Designing a minibinder against a recombinase zinc beta ribbon domain-containing protein

Target sequence: MNATRPSLISGGSLCGRAAAWGRRHMAASTDPYLLRTLLWCGRCDVPMHPHPHCGERTYKCPLGCRKVPLSAEAIEAVTWTAAERRATLSGIAPPFRKSVLEQLLVKVILRANAPDDLRYIWRT

Starting binder: GARQAARDVESSFQSLLRVAQREGLFRSREERRAYRRIEADYRRVMRRLRALARQPPSPEAARELRRLERQAVRVLVAFIRLVDRGKREKAAQ

Predicted starting complex, target first:
């Protein structure tokens, strides 16, 4: 229904370069994973877990139903764009975005077939 | 720091206000009253952030900044919820 959906493919395990800073500076003051409490695996119906992989932030299903980790940056960007459309937002500064998402969403479900197939369960 | 936090809070609040104005929200007395409380809290947070931005760095200033950032999040969240409620009530009419 609400689907600006760029392809969200993590290159699997390959991390050709050392990750730039890995958001370590931001982690000292904020949680770098915007969807830590929100993203769910649609196949297994469990929360997806933050998973650092080769210096990149990813999410993975803890039950192992997917072999390729989902790029956190990519899915977070798509989700934020969906939230901006849903609530007609613009200009919300990054430090507030996690709290905003928690107020707009019950959860984000990664459906069975692709990282770009998300279902948003919005709060009322 | 406090200067950047003030800019971030202001831009976020003004973005929500533009949505509410464009959509013609807060038509009921109850909604307008809720908005005025949110605006008052916003102005209080902004005044204190700007004052903090003029102080030299200190552990006390850092603690106050964190407190004000939490207050700012509560203000923005309250406003987002009010906007969403206003849009739902408008759509139901």
């Amino acid at each position: 229904m609400n689907a600006t959906r760029p392809s969200l493919i993590s290159g699997g395990s390959l991390c050709g370069r050392a990750a730039a800073w890995g958001r370590r500076h931001m982690a000292a003051s904020t949680d770098p994973y915007l969807l830590r409490t929100l993203l769910w695996c649609g196949r297994c119906d469990v929360p997806m877990h933050p998973h650092p992989h080769c210096g990149e932030r990813t999410y993975k299903c803890p039950l192992g139903c997917r072999k390729v980790p989902l790029s956190a940056e990519a899915i977070e960007a798509v989700t934020w764009t969906a939230a901006e459309r849903r609530a007609t937002l613009s200009g919300i500064a990054p430090p507030f975005r996690k709290s905003v998402l928690e107020q707009l969403l019950v959860k984000v479900i990664l459906r069975a077939n692709a990282p770009d197939d998300l279902r948003y369960i919005w709060r009322t | 720091g406090a200067r950047q936090a003030a800019r971030d809070v202001e831009s976020s609040f003004q973005s929500l206000l533009r949505v509410a104005q464009r959509e013609g929200l807060f038509r009921s007395r109850e909604e307008r009253r809720a908005y005025r409380r949110i605006e008052a809290d916003y102005r209080r947070v902004m005044r204190r952030l700007r004052a903090l931005a003029r102080q030299p760095p200190s552990p006390e200033a850092a603690r106050e900044l964190r407190r004000l950032e939490r207050q700012a999040v509560r203000v923005l969240v309250a406003f987002i919820r009010l906007v969403d409620r206003g849009k739902r009530e408008k759509a139901a009419q």

Every structure and every effect on binding here is a computed prediction, not a measurement.

The first design changes V to I at position 83 of the binder, where the helix 3 valine has no steady target contact. Does this favour or disfavour binding? It strongly favours predicted binding, and this becomes the working design. I83 rests against target T88, probably thanks to its extra carbon. Binder D8, L16 and E69 also gain contacts with target P95, T88 and F96, respectively.

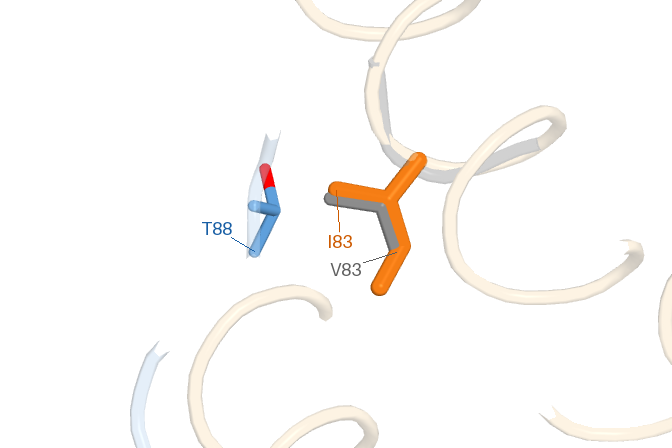
V to I at position 83 beside target T88, with the old side chain gray, the new one orange and the target blue. Only one of the repeated predictions is pictured each time, with dashes for its possible hydrogen bonds; only those that persist from model to model count as bonds in the text.

Binder V73 in helix 3 nestles against target F96, S99 and V100. Does V to M at position 73 push affinity up or down? Far down, by prediction, so valine stays. No reliable bound arrangement emerges, suggesting that this spot needs valine's particular size and shape.

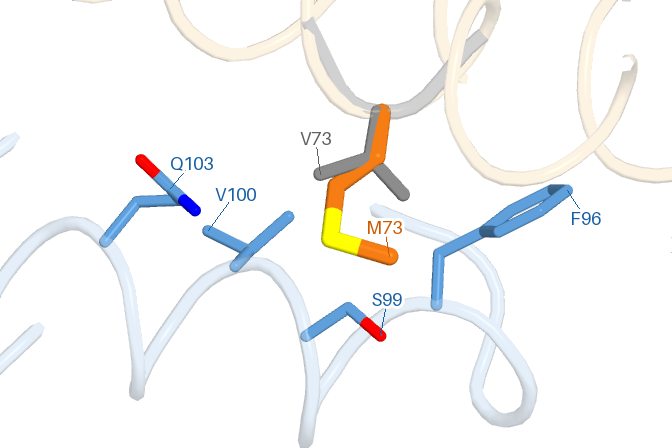
V to M at position 73, with target F96, S99, V100 and Q103.

The next design combines V to F at position 19, E to D at 69, L to F at 76 and D to N at 84. Binder V19 touches target T88, binder E69 and L76 touch target F96, and binder D84 meets target A87 and hydrogen-bonds to T88. Gain, loss or wash? A large predicted loss. F19 keeps its contact, F76 adds target I92 and D69 only grazes F96. N84 retains A87, but both it and binder K87 lose their bonds to T88, one plausible cause.

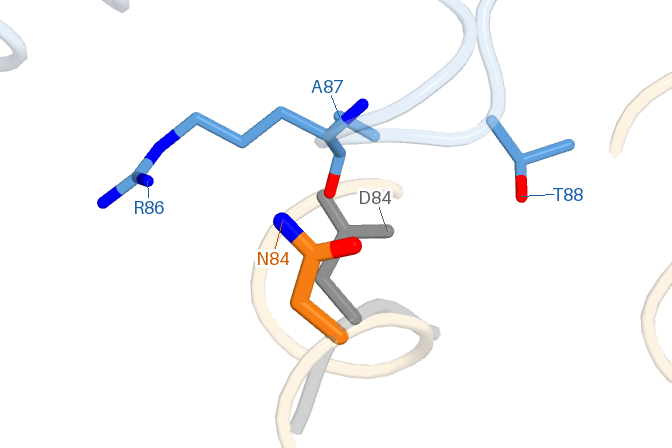
D to N at position 84, with target R86, A87 and T88.

Binder D8 in helix 1 lies against target A93, P95 and F96, and binder V73 against target F96, S99 and V100. Would D to E at position 8 with V to L at 73 tighten or loosen the grip? Loosen it greatly, as modelled, leaving no dependable pose. Either longer side chain could crowd the area around F96.

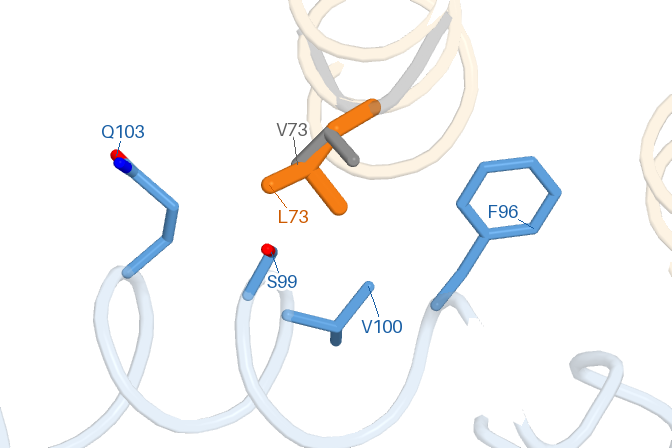
V to L at position 73, with target F96, S99, V100 and Q103.

Binder A5 in helix 1 just brushes target F96. With A to E at position 5, does the binder hold on as well as before? No, its predicted hold is much weaker. The complex cannot be placed with confidence, perhaps because a larger, charged group sits poorly beside the aromatic ring.

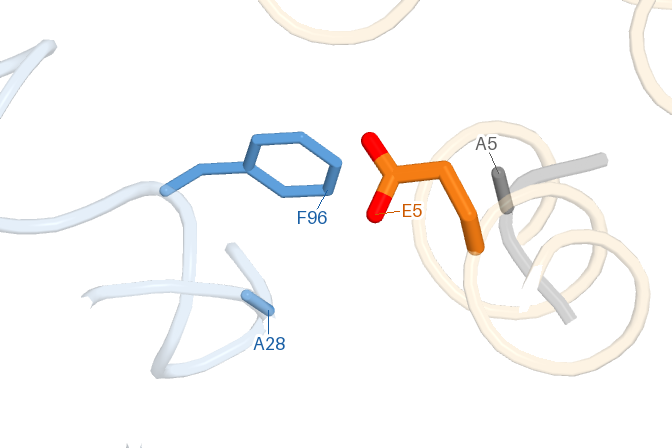
A to E at position 5, with target A28 and F96.

In helix 3, binder E69 touches target F96, while binder G86 has no steady partner. Does E to R at position 69 with G to A at 86 favour or disfavour binding? It favours predicted binding, and both mutations join the working design. R69 skims target P95 and F96, A86 makes no lasting contact, and binder A72 now meets F96. Removing an acid near the ring may help, as may alanine's preference for helices, but the effects cannot be separated.

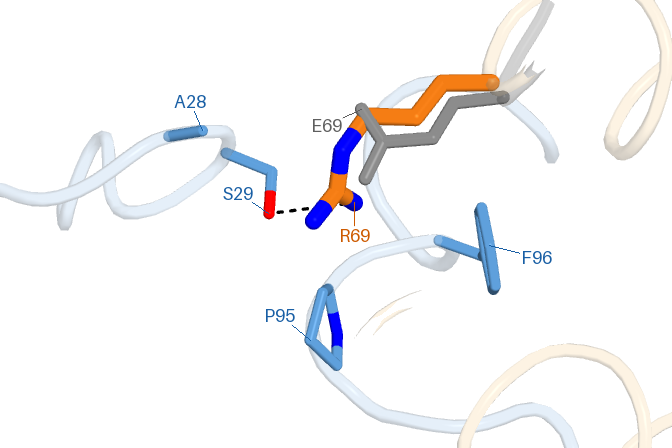
E to R at position 69, with target A28, S29, P95 and F96.

Binder V9 in helix 1 leans on target F96. Would you expect V to A at position 9 to move affinity up or down? Neither direction, the prediction suggests, and the working design is unchanged. Alanine still reaches F96, and binder I80 gains target T88. A methyl group seems sufficient here.

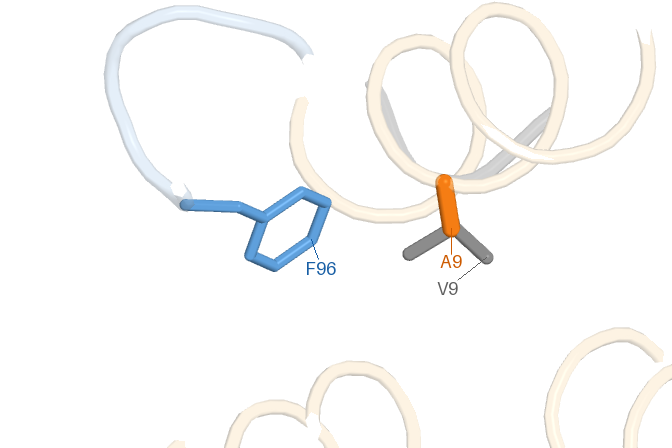
V to A at position 9, with target F96.

Binder R69 grazes target P95 and F96, and binder I80 in helix 3 contacts target I92. Is R to A at position 69 with I to Q at 80 a gain, a loss or a wash? A large computed loss, with no trustworthy bound structure. Putting a polar amide into a hydrophobic contact is a plausible cost, though neither mutation is tested alone.

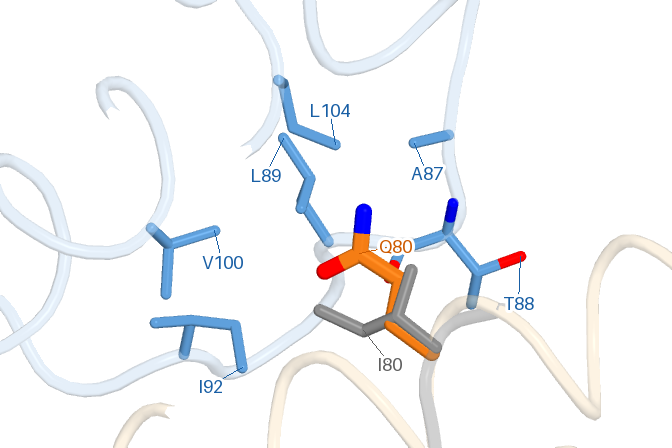
I to Q at position 80, with target residues including T88, L89, I92 and V100.

Would V to A at position 9, which touches target F96, and R to P at 69, which skims target P95 and F96, tighten or loosen the grip? Likely neither, as modelled, so the working design stands. A9 keeps F96 and P69 brushes it, while binder A72 loses it and binder I80 gains target T88. Arginine appears dispensable, which points to position 80 in the previous loss.

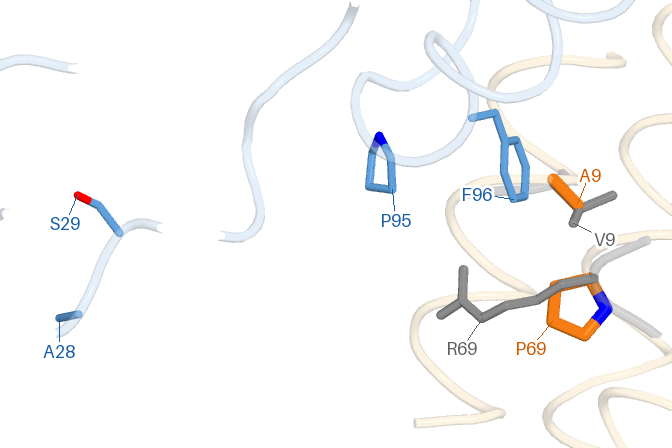
R to P at position 69 and V to A at 9, with target A28, S29, P95 and F96.

Another design combines V to A at position 9, Q to M at 14, E to F at 31 and F to L at 79, spanning all three helices. Of these, only V9 steadily touches the target, at F96. Does the binder hold on as well as before? Yes, and it is predicted to hold better, so all four enter the working design. A9 keeps F96 and binder I80 gains target T88, while the other three still lack steady contacts. The contacts do not explain the gain.

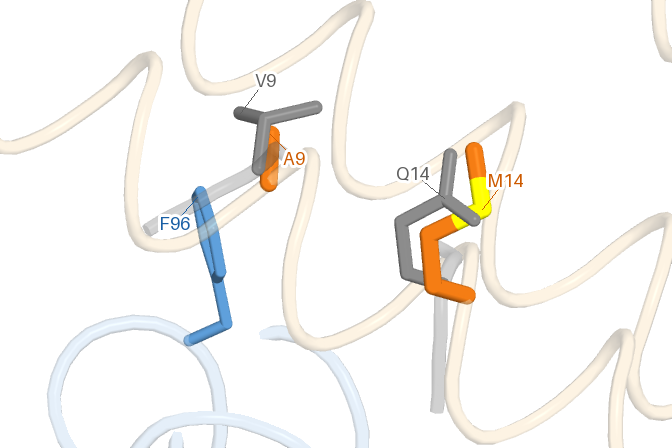
V to A at position 9 and Q to M at 14, with target F96.

Binder A9 now sits against target F96. Does the reversal, A to V at position 9, favour or disfavour binding? It is predicted to do neither, and alanine stays. Valine touches the same ring, so the preceding gain probably arises among positions 14, 31 and 79.

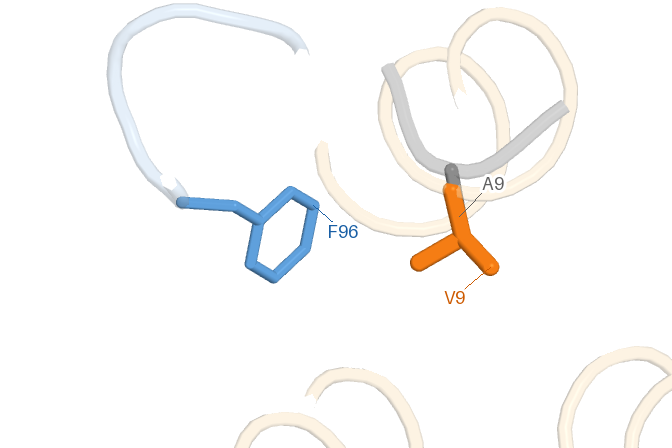
A to V at position 9, with target F96.

Binder D84 in helix 3 touches target A87 and hydrogen-bonds to the backbone and side chain of target T88. Does D to E at position 84 push affinity up or down? Down, by prediction. Glutamate keeps A87 and the side-chain bond but loses the backbone bond, and binder I80 slips off T88. With the charge unchanged, the extra length is the likely problem.

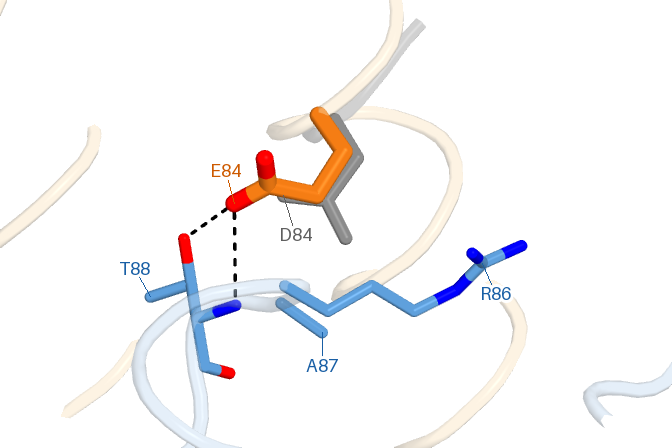
D to E at position 84, with target R86, A87 and T88.

In helix 3, binder V77 rests on target V100 and Q103, while binder D84 holds target A87 and T88. Consider V to T at position 77 with D to N at 84: gain, loss or wash? A large predicted loss. T77 hydrogen-bonds to target S99 and N84 to the backbone of Q103, while binder L16, I80 and I83 all leave T88. The binder appears to shift, and the new bonds may not repay the lost packing.

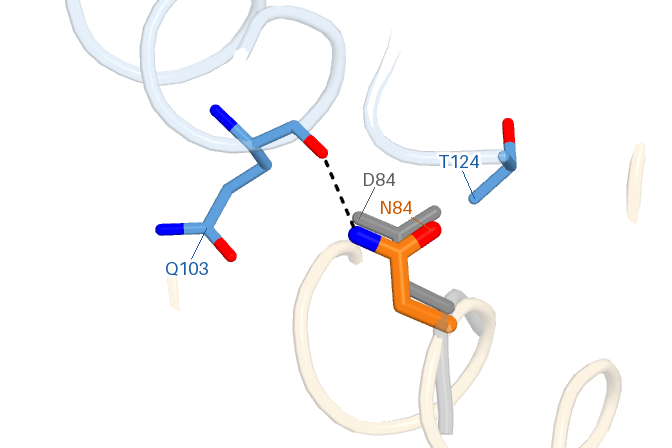
D to N at position 84, with target Q103 and T124.

Next come S to M at position 11, S to N at 15, V to A at 73 and D to N at 84. In helix 1, S11 grazes target G91 and S15 rests on it; V73 meets target F96, S99 and V100, and D84 holds target A87 and T88. Would the grip tighten or loosen? It is expected to loosen sharply. M11 reaches target A93 and N15 bonds to the G91 backbone, but A73 keeps only F96 and N84 only A87. Binder D8 and R69 also lose target P95. These losses probably outweigh the additions.

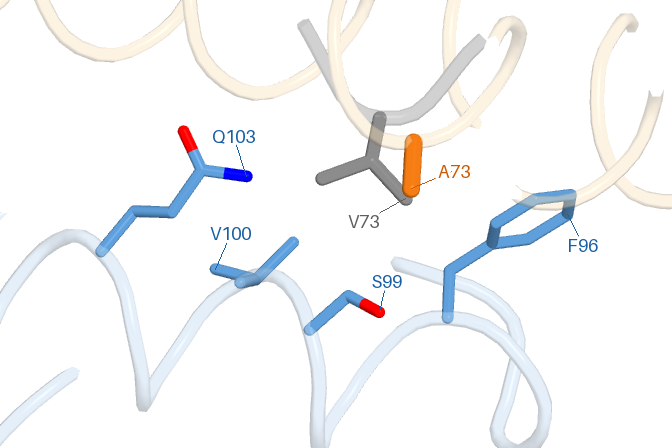
V to A at position 73, with target F96, S99, V100 and Q103.

Take D to A at position 8, A to L at 72, R to K at 74 and I to E at 80. D8 contacts target A93, P95 and F96, A72 touches target F96, R74 brushes target Q103, and I80 lies against target T88 and L89. Does this design hold on as well as before? No, far less well in the prediction, which finds no convincing pose. Burying a charge at position 80 is one suspect, though any of the four could contribute.

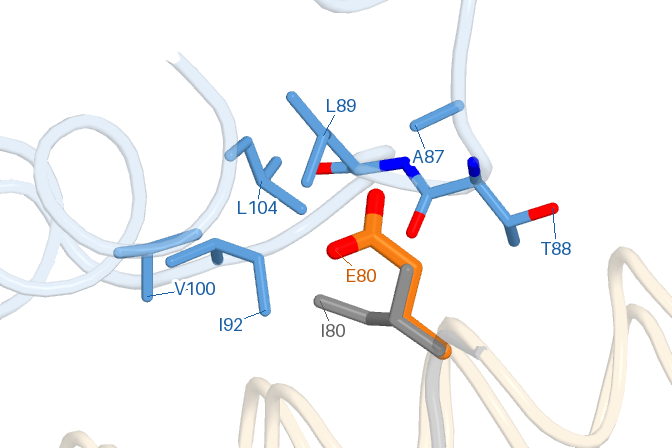
I to E at position 80, with target residues including T88, L89, I92 and V100.

Binder K87 in helix 3 lightly touches target T88. Does K to D at position 87 favour or disfavour binding? It strongly disfavours modelled binding. D87 has no steady contact, binder I80 and I83 lose T88, and binder D84 loses its bond to that residue's backbone. A second acid one helical turn from D84 may repel it and disturb the patch.

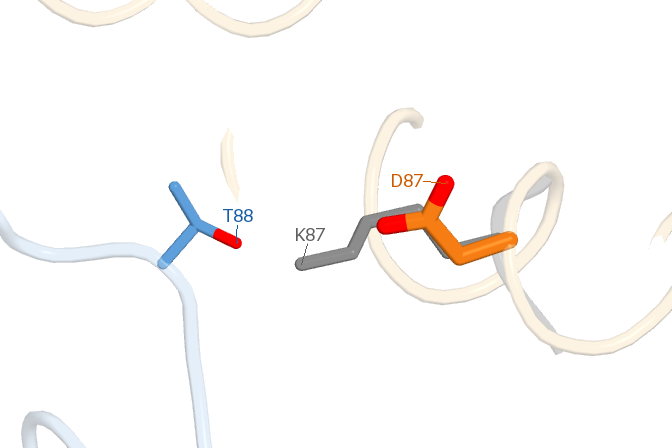
K to D at position 87, with target T88.

Along helix 1, a design changes A to I at position 9, S to L at 11, S to Q at 15 and L to I at 16. A9 touches target F96, S11 skims target G91, S15 rests on it, and L16 spans target T88 and I92. Does affinity go up or down? Far down, as computed. I9 and Q15 keep their partners, L11 has none, and I16 retains only I92. Binder S12 gains a bond to the G91 backbone, but binder D8 and R69 lose target P95, and binder A72 loses F96. The reshaped helix face may seat poorly, though no single mutation can be blamed.

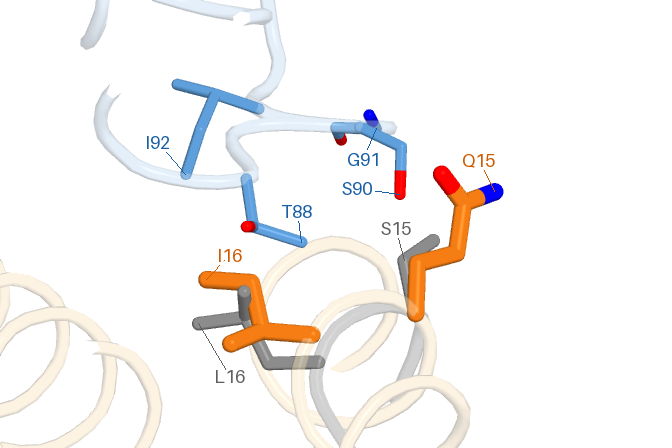
L to I at position 16 and S to Q at 15, with target T88, S90, G91 and I92.

The best design overall is the working design, which differs from the start by carrying A9, M14, F31, R69, L79, I83 and A86. Its interface is confidently modelled, and its predicted binding is far better than the starting binder's.

Final binder: GARQAARDAESSFMSLLRVAQREGLFRSREFRRAYRRIEADYRRVMRRLRALARQPPSPEAARELRRLRRQAVRVLVALIRLIDRAKREKAAQ

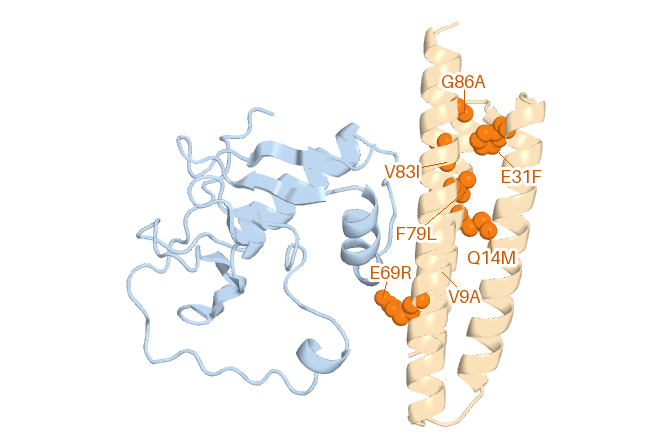
The final complex, with the target pale blue, the binder pale orange and the side chains that differ from the start as orange spheres.

The predictions favour a binder whose helices 1 and 3 cover both target T88 and target F96. Around T88, they favour isoleucine at binder position 83, hydrophobic side chains at 16, 19 and 80, and a short, hydrogen-bonding aspartate at 84. Around F96, they favour valine at binder position 73, supported by D8, A72 and L76, with either alanine or valine at 9. Binder S12 and R81 add hydrogen bonds to the target backbone, and binder V77 covers target V100 and Q103.

The predictions argue against glutamate at binder positions 5 and 84, aspartate at 87 and methionine at 73. Less directly, since the evidence comes from combined mutations, they also discourage leucine or alanine at 73, polar or charged residues at 80, and asparagine at 84.